# Substitutions in a nanobody against a DUF2344 domain-containing protein

The target is a DUF2344 domain-containing protein from the Terrabacteria group.

Target sequence: MNLNKSMILLNFAHPLTTEQLRHIEALLGQPIDRVIEIPSQVDPQQPLAPQVVAMADAAGLTSQQWQTESILINLPSLNYSAALLLAELHGRCGYFPSCIRLRPVKDALPPRFEVAEVLNLQAVRDAARQRRG

Starting nanobody, numbered sequentially: DVQLVESGGGLVQAGGSLRLSCAASGFTFSLVQMYWGRQAPGKGREWVSFINEDGDDTYYASSVKGRFTISRDNAKNTLYLQMNNLKPEDTALYYCVKRSHDELGLRKSVWGQGTQVTVSS

Predicted structure:
Amino acid sequence: MNLNKSMILLNFAHPLTTEQLRHIEALLGQPIDRVIEIPSQVDPQQPLAPQVVAMADAAGLTSQQWQTESILINLPSLNYSAALLLAELHGRCGYFPSCIRLRPVKDALPPRFEVAEVLNLQAVRDAARQRRG
Amino acid sequence: DVQLVESGGGLVQAGGSLRLSCAASGFTFSLVQMYWGRQAPGKGREWVSFINEDGDDTYYASSVKGRFTISRDNAKNTLYLQMNNLKPEDTALYYCVKRSHDELGLRKSVWGQGTQVTVSS
Repeated sequence: MNLNKSMILLNFAHPLTTEQLRHIEALLGQPIDRVIEIPSQVDPQQPLAPQVVAMADAAGLTSQQWQTESILINLPSLNYSAALLLAELHGRCGYFPSCIRLRPVKDALPPRFEVAEVLNLQAVRDAARQRRG
Repeated sequence: DVQLVESGGGLVQAGGSLRLSCAASGFTFSLVQMYWGRQAPGKGREWVSFINEDGDDTYYASSVKGRFTISRDNAKNTLYLQMNNLKPEDTALYYCVKRSHDELGLRKSVWGQGTQVTVSS
């Protein structure tokens, strides 16, 4: 029995356009029921890990929701924040949530980004674990 | 096919203990994260406890922390829940749950049939 009837997108980057959201839904084969916008600005003069914990807290999800909901991530642009966030969220979920990948539209004027794929991070981790001999 | 068969439920007086077991088959148990869920009469399903593949990372819902212990035996493909100091509010159908995910990594958990736990006052 599958109880995952809702999809939550946690957005730690700039708001996604309506067209980008529609493309994500097409890739997922289901609607996004809730988009949560989370500021990801950090003070680079302070340790990042507590600030990333605060970002994850700002999602407003309960322990039950972290353990049970279908969660998709748009990562913050700062690479250190994204790395720490993935570690933090794995701790909360027990699993790496998938994230979206944007790419620049070739030759677009003005520059714009399109949705390229959903990155299945858990599959990457599992495949590497299977190759460990 | 994935099969999850729970056992060990029953009627117990408040303050008592039970140990639930779940026999798993149809997948490589040692590579899969597992949890226990429960459903009380007239209520939705809720998460109770989680254990990772190796058994060294466990989590508990606040309502059971300190009273319940999740464990696994990967050689026997078996998941366990030791329930101590049981309370009437623990009365529920308890399910063994396999974490599954689709090709995109979106959650599609698989639940067993459940074993009834009834705690009398």

All structures and binding outcomes here are predicted from models of the complex, not measured.

## Y59R and R107G

This mutant puts arginine at the nanobody's Tyr59 in CDR2 and removes the Arg107 side chain in CDR3. The baseline, for now the starting design, has no reliably modeled binding position, so their contacts are unknown. The pair is predicted to weaken binding. The mutant cannot be placed reliably either, leaving the cause open.

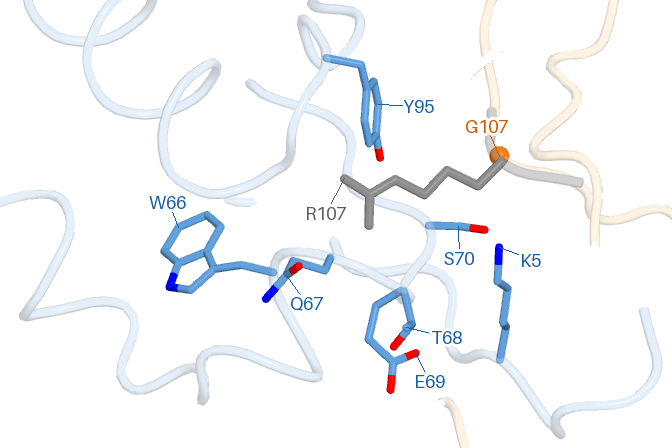
R107G near target Gln67, Ser70 and Tyr95, with the old side chain gray, the new one orange and target residues blue. In every panel, a dashed line is a polar contact in that particular model; a bond that most other predictions lack is treated as absent in the text.

## H101M

Flexible, nonpolar methionine replaces CDR3's His101, whose partners are likewise unknown. The predicted effect is negative. The complex remains too uncertain to show why.

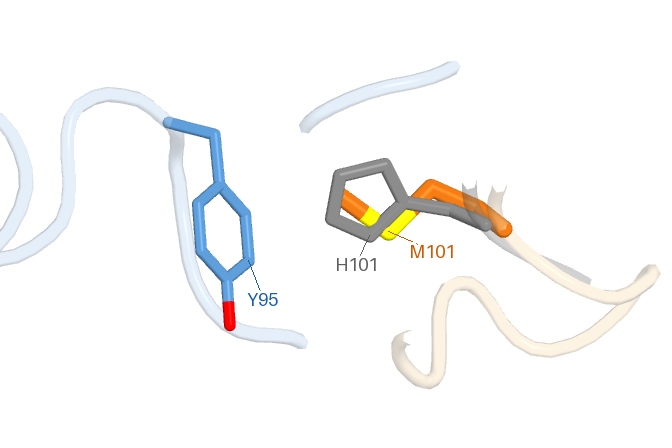
H101M beside target Tyr95.

## R107Y

Arg107, still without assignable contacts, trades its positive charge for an aromatic ring. Predicted binding weakens, again with no dependable structure to explain it.

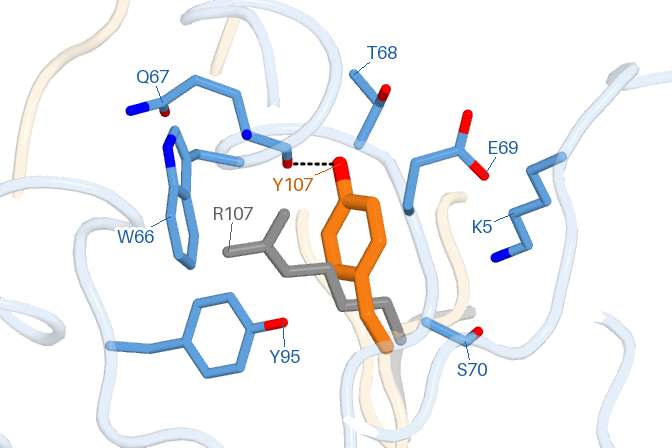
R107Y near target Gln67, Thr68, Ser70 and Tyr95.

## S109D

Aspartate adds a negative charge at CDR3's Ser109, another residue with undefined contacts. The substitution is predicted to strengthen binding and joins the baseline. The complex can now be modeled with confidence, but Asp109 makes no consistent target contact, so its benefit may be indirect.

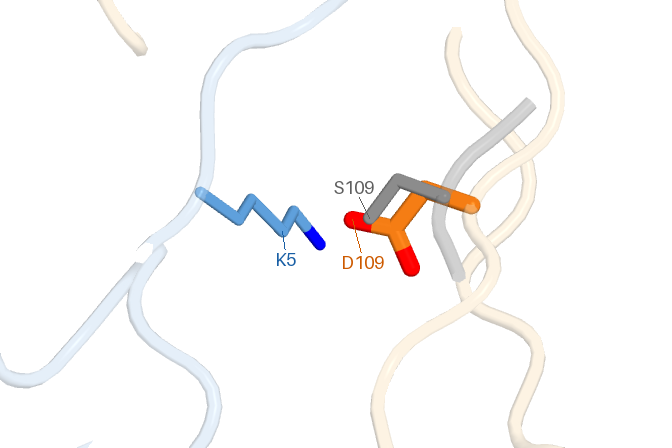
S109D near target Lys5.

## Y59D and E103Q

Tyr59, which rests against target Gln67 and hydrogen-bonds to the backbone of target Gly91, becomes aspartate. CDR3's Glu103, whose backbone bonds to target Asn120, becomes glutamine. The predicted effect is strongly positive, and both substitutions carry forward.

Asp59 only grazes Gln67, while Gln103 keeps the backbone bond. Elsewhere, the nanobody's Arg45 gains a backbone hydrogen bond to target Gln64, and Arg107 settles against target Thr68. Removing a bulky ring or moving a negative charge may let the nanobody seat better, but neither substitution can be credited alone.

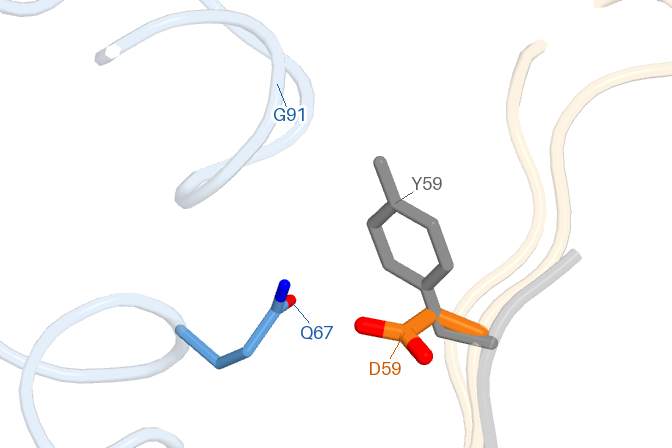
Y59D with target Gln67 and Gly91.

## G105S

Serine adds a small polar side chain at CDR3's Gly105, which lightly brushes target Ser98 and Asn120. This mutant is predicted to bind more weakly than the baseline.

Ser105 hydrogen-bonds to Ser98, but the nanobody's Leu104 loses its backbone bond to that residue. Leu106 shifts from target Leu28 to Gln30, and Arg107 leaves target Tyr95. The new bond apparently comes at the expense of the surrounding loop's fit.

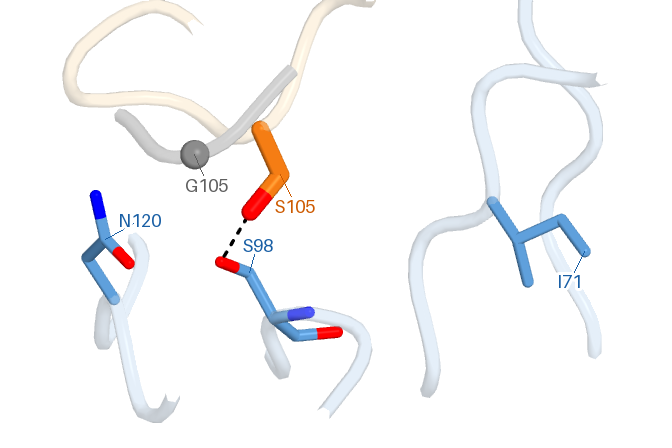
G105S among target Ile71, Ser98 and Asn120.

## R99I

Isoleucine replaces CDR3's Arg99, which hydrogen-bonds to the target backbone at Gln67 and Cys93, bonds to the Gln67 side chain and lies against target Tyr95. Predicted binding weakens sharply, and the nanobody no longer has a reliable placement. A short, branched hydrocarbon lacks arginine's reach and hydrogen-bond donors, which probably accounts for the loss.

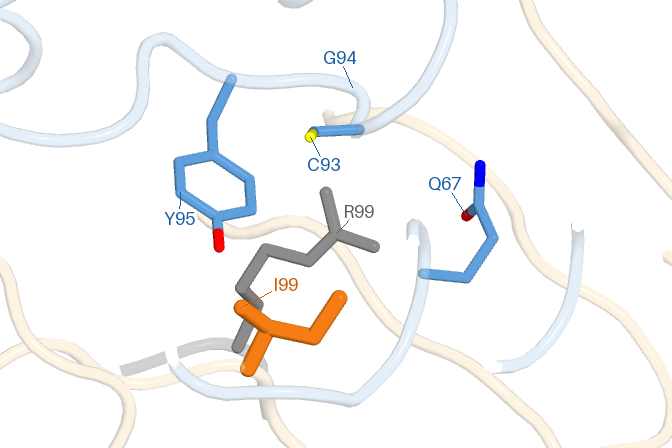
R99I with target Gln67, Cys93, Gly94 and Tyr95.

## D54N and G105E

CDR2's Asp54, salt-bridged to target Arg129, becomes neutral asparagine, while Gly105, just touching target Ser98 and Asn120, becomes glutamate. The predicted effect is strongly negative, and no trustworthy complex emerges. Losing the charge pair could be responsible, as could crowding a position where even serine is unfavorable.

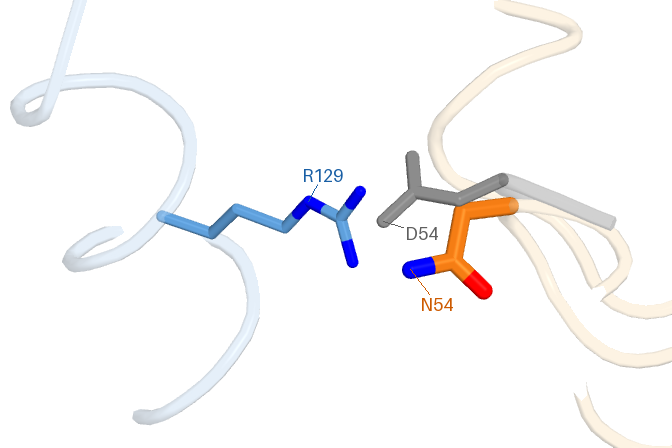
D54N beside target Arg129.

## E53W and R99K

Tryptophan replaces CDR2's Glu53, which forms a salt bridge with target Arg125 but sits near the like-charged target Asp126. Lysine replaces Arg99, the partner of target Gln67, Cys93 and Tyr95. Together they are predicted to weaken binding greatly.

The model is too uncertain to assign new contacts. Tryptophan cannot form the salt bridge, and lysine keeps arginine's charge without its flat array of hydrogen-bond donors. Either change could matter.

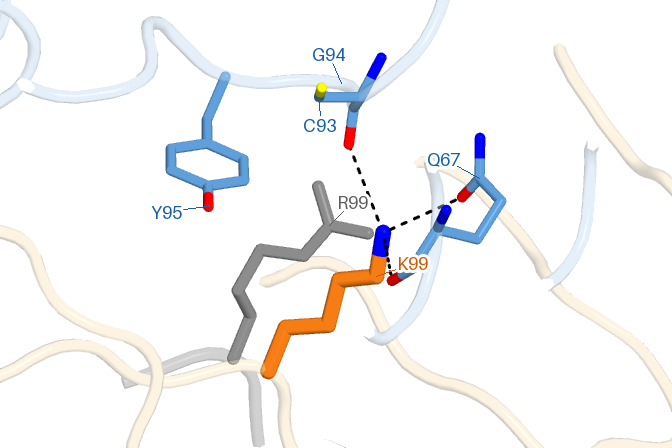
R99K with target Gln67, Cys93, Gly94 and Tyr95.

## H101F

His101, which leans on target Tyr95 in the current baseline, becomes phenylalanine. Predicted binding strengthens markedly, making this mutant the baseline.

Phe101 keeps the Tyr95 contact and also reaches target Gln122. A larger, nonpolar ring probably covers this surface better. Methionine's poorer result suggests that ring shape matters beyond hydrophobicity, although that comparison uses an earlier baseline.

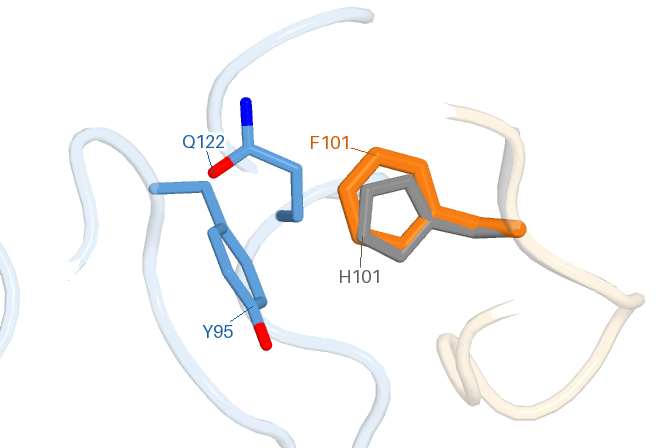
H101F with target Tyr95 and Gln122.

## F50D and R107P

Aspartate replaces CDR2's Phe50, which covers target Gln67 and Gly94. Proline replaces Arg107, which lies along target Thr68, Ser70 and Tyr95 and hydrogen-bonds to Gln67 and Ser70. A large negative effect is predicted.

Asp50 finds no lasting partner, and Pro107 keeps only its packing against Ser70 and Tyr95. The nanobody's Tyr35 and Trp47 part from Thr68, and Arg99 loses a bond to Gln67. Both sites lose contacts, so this mutant cannot apportion the cost.

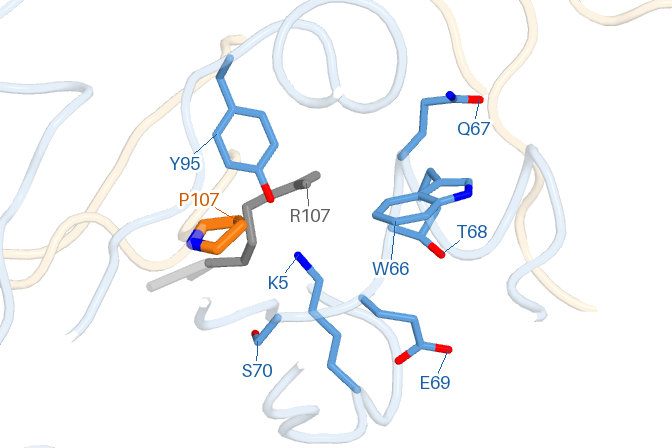
R107P near target Gln67, Thr68, Ser70 and Tyr95.

## F50D

Here the Phe50 ring, normally against target Gln67 and Gly94, gives way to aspartate while Arg107 stays. This substitution alone is predicted to weaken binding substantially.

Asp50 scarcely reaches Gln67. Tyr35 and Trp47 again lose target Thr68, and Arg99 loses its bond to the Gln67 backbone. The ring likely supports neighboring contacts in a way that a small, charged group that prefers water cannot.

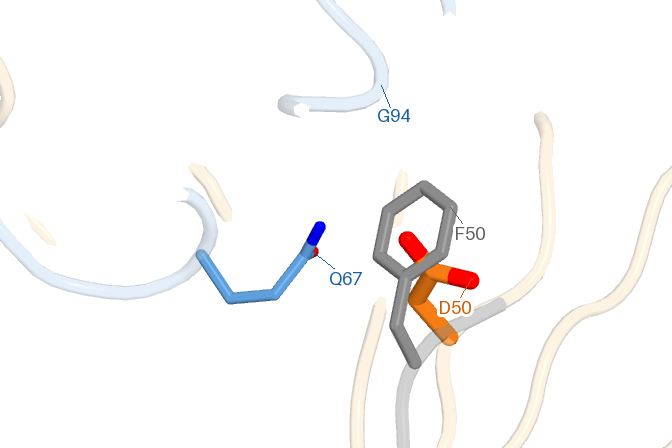
F50D with target Gln67 and Gly94.

## D54E

Asp54, the salt-bridge partner of target Arg129, is lengthened by one carbon to glutamate. Predicted binding is essentially unchanged, and the baseline keeps aspartate. Glu54 preserves the bridge, suggesting that charge matters more than length here, which also fits the poor result for the pair containing D54N.

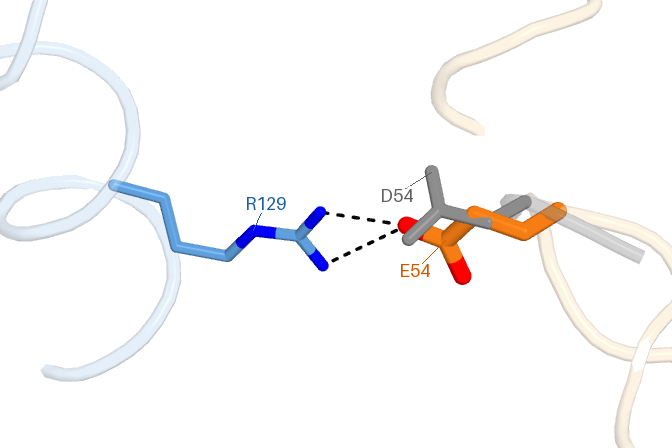
D54E beside target Arg129.

## D102Y

Tyrosine replaces CDR3's Asp102, which makes only glancing contact with target Asn120. The predicted effect is negative.

Tyr102 skims target Met1, Asn2, Leu3 and Asn120 without settling on any. Meanwhile, framework residues Arg45 and Trp111 lose Leu3, and Gln103 loses its backbone bond to Asn120. The added bulk seems to displace useful contacts while offering little in return.

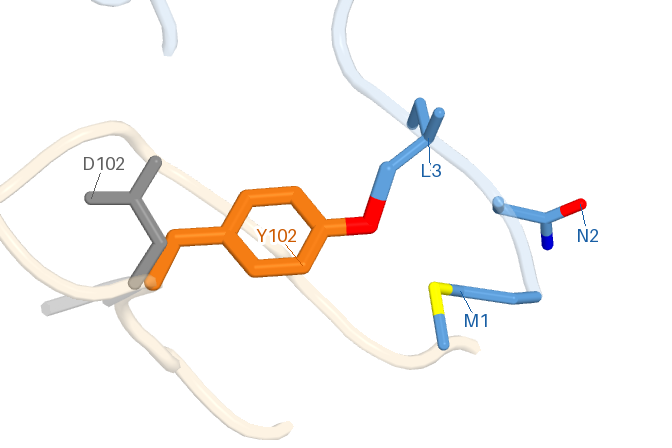
D102Y near target Met1, Asn2 and Leu3.

## R107P

Proline replaces Arg107 with Phe50 retained. Besides resting on target Thr68, Ser70 and Tyr95, the arginine hydrogen-bonds to the backbone of target Gln67 and, through its own backbone, to Ser70. Binding is predicted to be much weaker.

Pro107 still meets Ser70 and Tyr95, but the hydrogen bonds and Thr68 contact disappear. The nanobody's Tyr35, Leu106 and Trp111 also lose target Thr68, Leu28 and Leu3, respectively. Proline donates no hydrogen bonds and restricts the backbone, which may distort the loop. The earlier tyrosine and glycine mutants are consistent with a preference for arginine, though glycine is never tested alone.

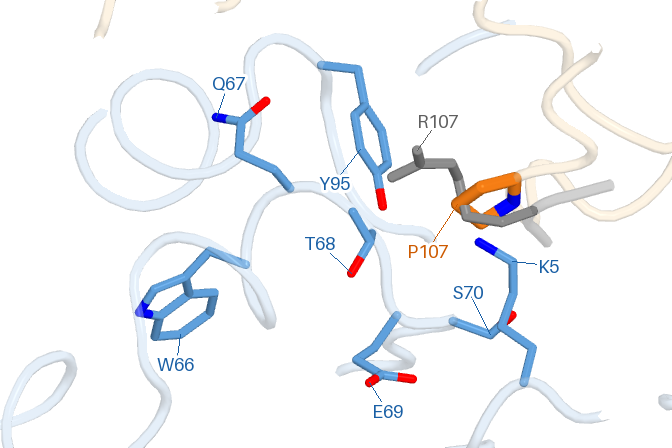
R107P with target Lys5, Trp66 through Ser70, and Tyr95.

## What this target wants from a binder

The best-ranked design carries Y59D, H101F, E103Q and S109D. Its interface is confidently modeled, and it is predicted to bind far more strongly than the start.

Final sequence: DVQLVESGGGLVQAGGSLRLSCAASGFTFSLVQMYWGRQAPGKGREWVSFINEDGDDTDYASSVKGRFTISRDNAKNTLYLQMNNLKPEDTALYYCVKRSFDQLGLRKDVWGQGTQVTVSS

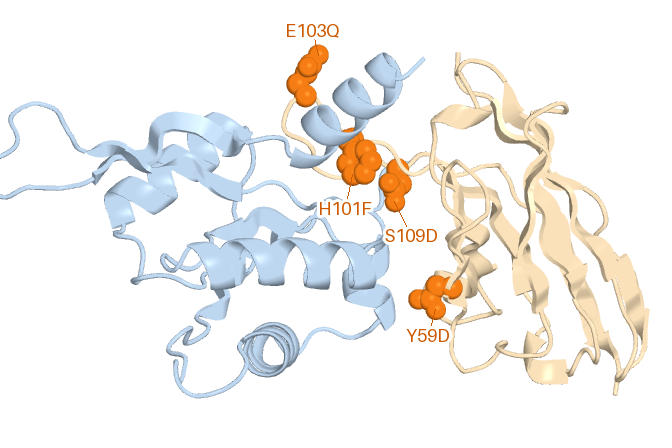
The final complex, with the target pale blue, the nanobody pale orange and side chains that differ from the start as orange spheres.

The predictions favor arginines at nanobody positions 99 and 107, which hydrogen-bond to the target backbone around Gln67 and lie against target Tyr95. They also favor aromatic rings nearby: Phe50 on target Gln67 and Gly94, and Phe101 on target Tyr95 and Gln122. Acidic CDR2 residues complement target Arg125 and Arg129, with either aspartate or glutamate serving at position 54.

The nanobody's Tyr35, Trp47, Leu104, Leu106 and Trp111 supply further packing, though no mutant tests them. Asp59 and Gln103 are supported only as a pair. Asp109 touches target Asn4 in the final model, but its contribution remains unexplained.

The modeled results argue against charge in place of the ring at position 50, isoleucine at 99, proline at 107, and added bulk at 102 or 105. They favor side chains that extend the interface while leaving neighboring contacts intact.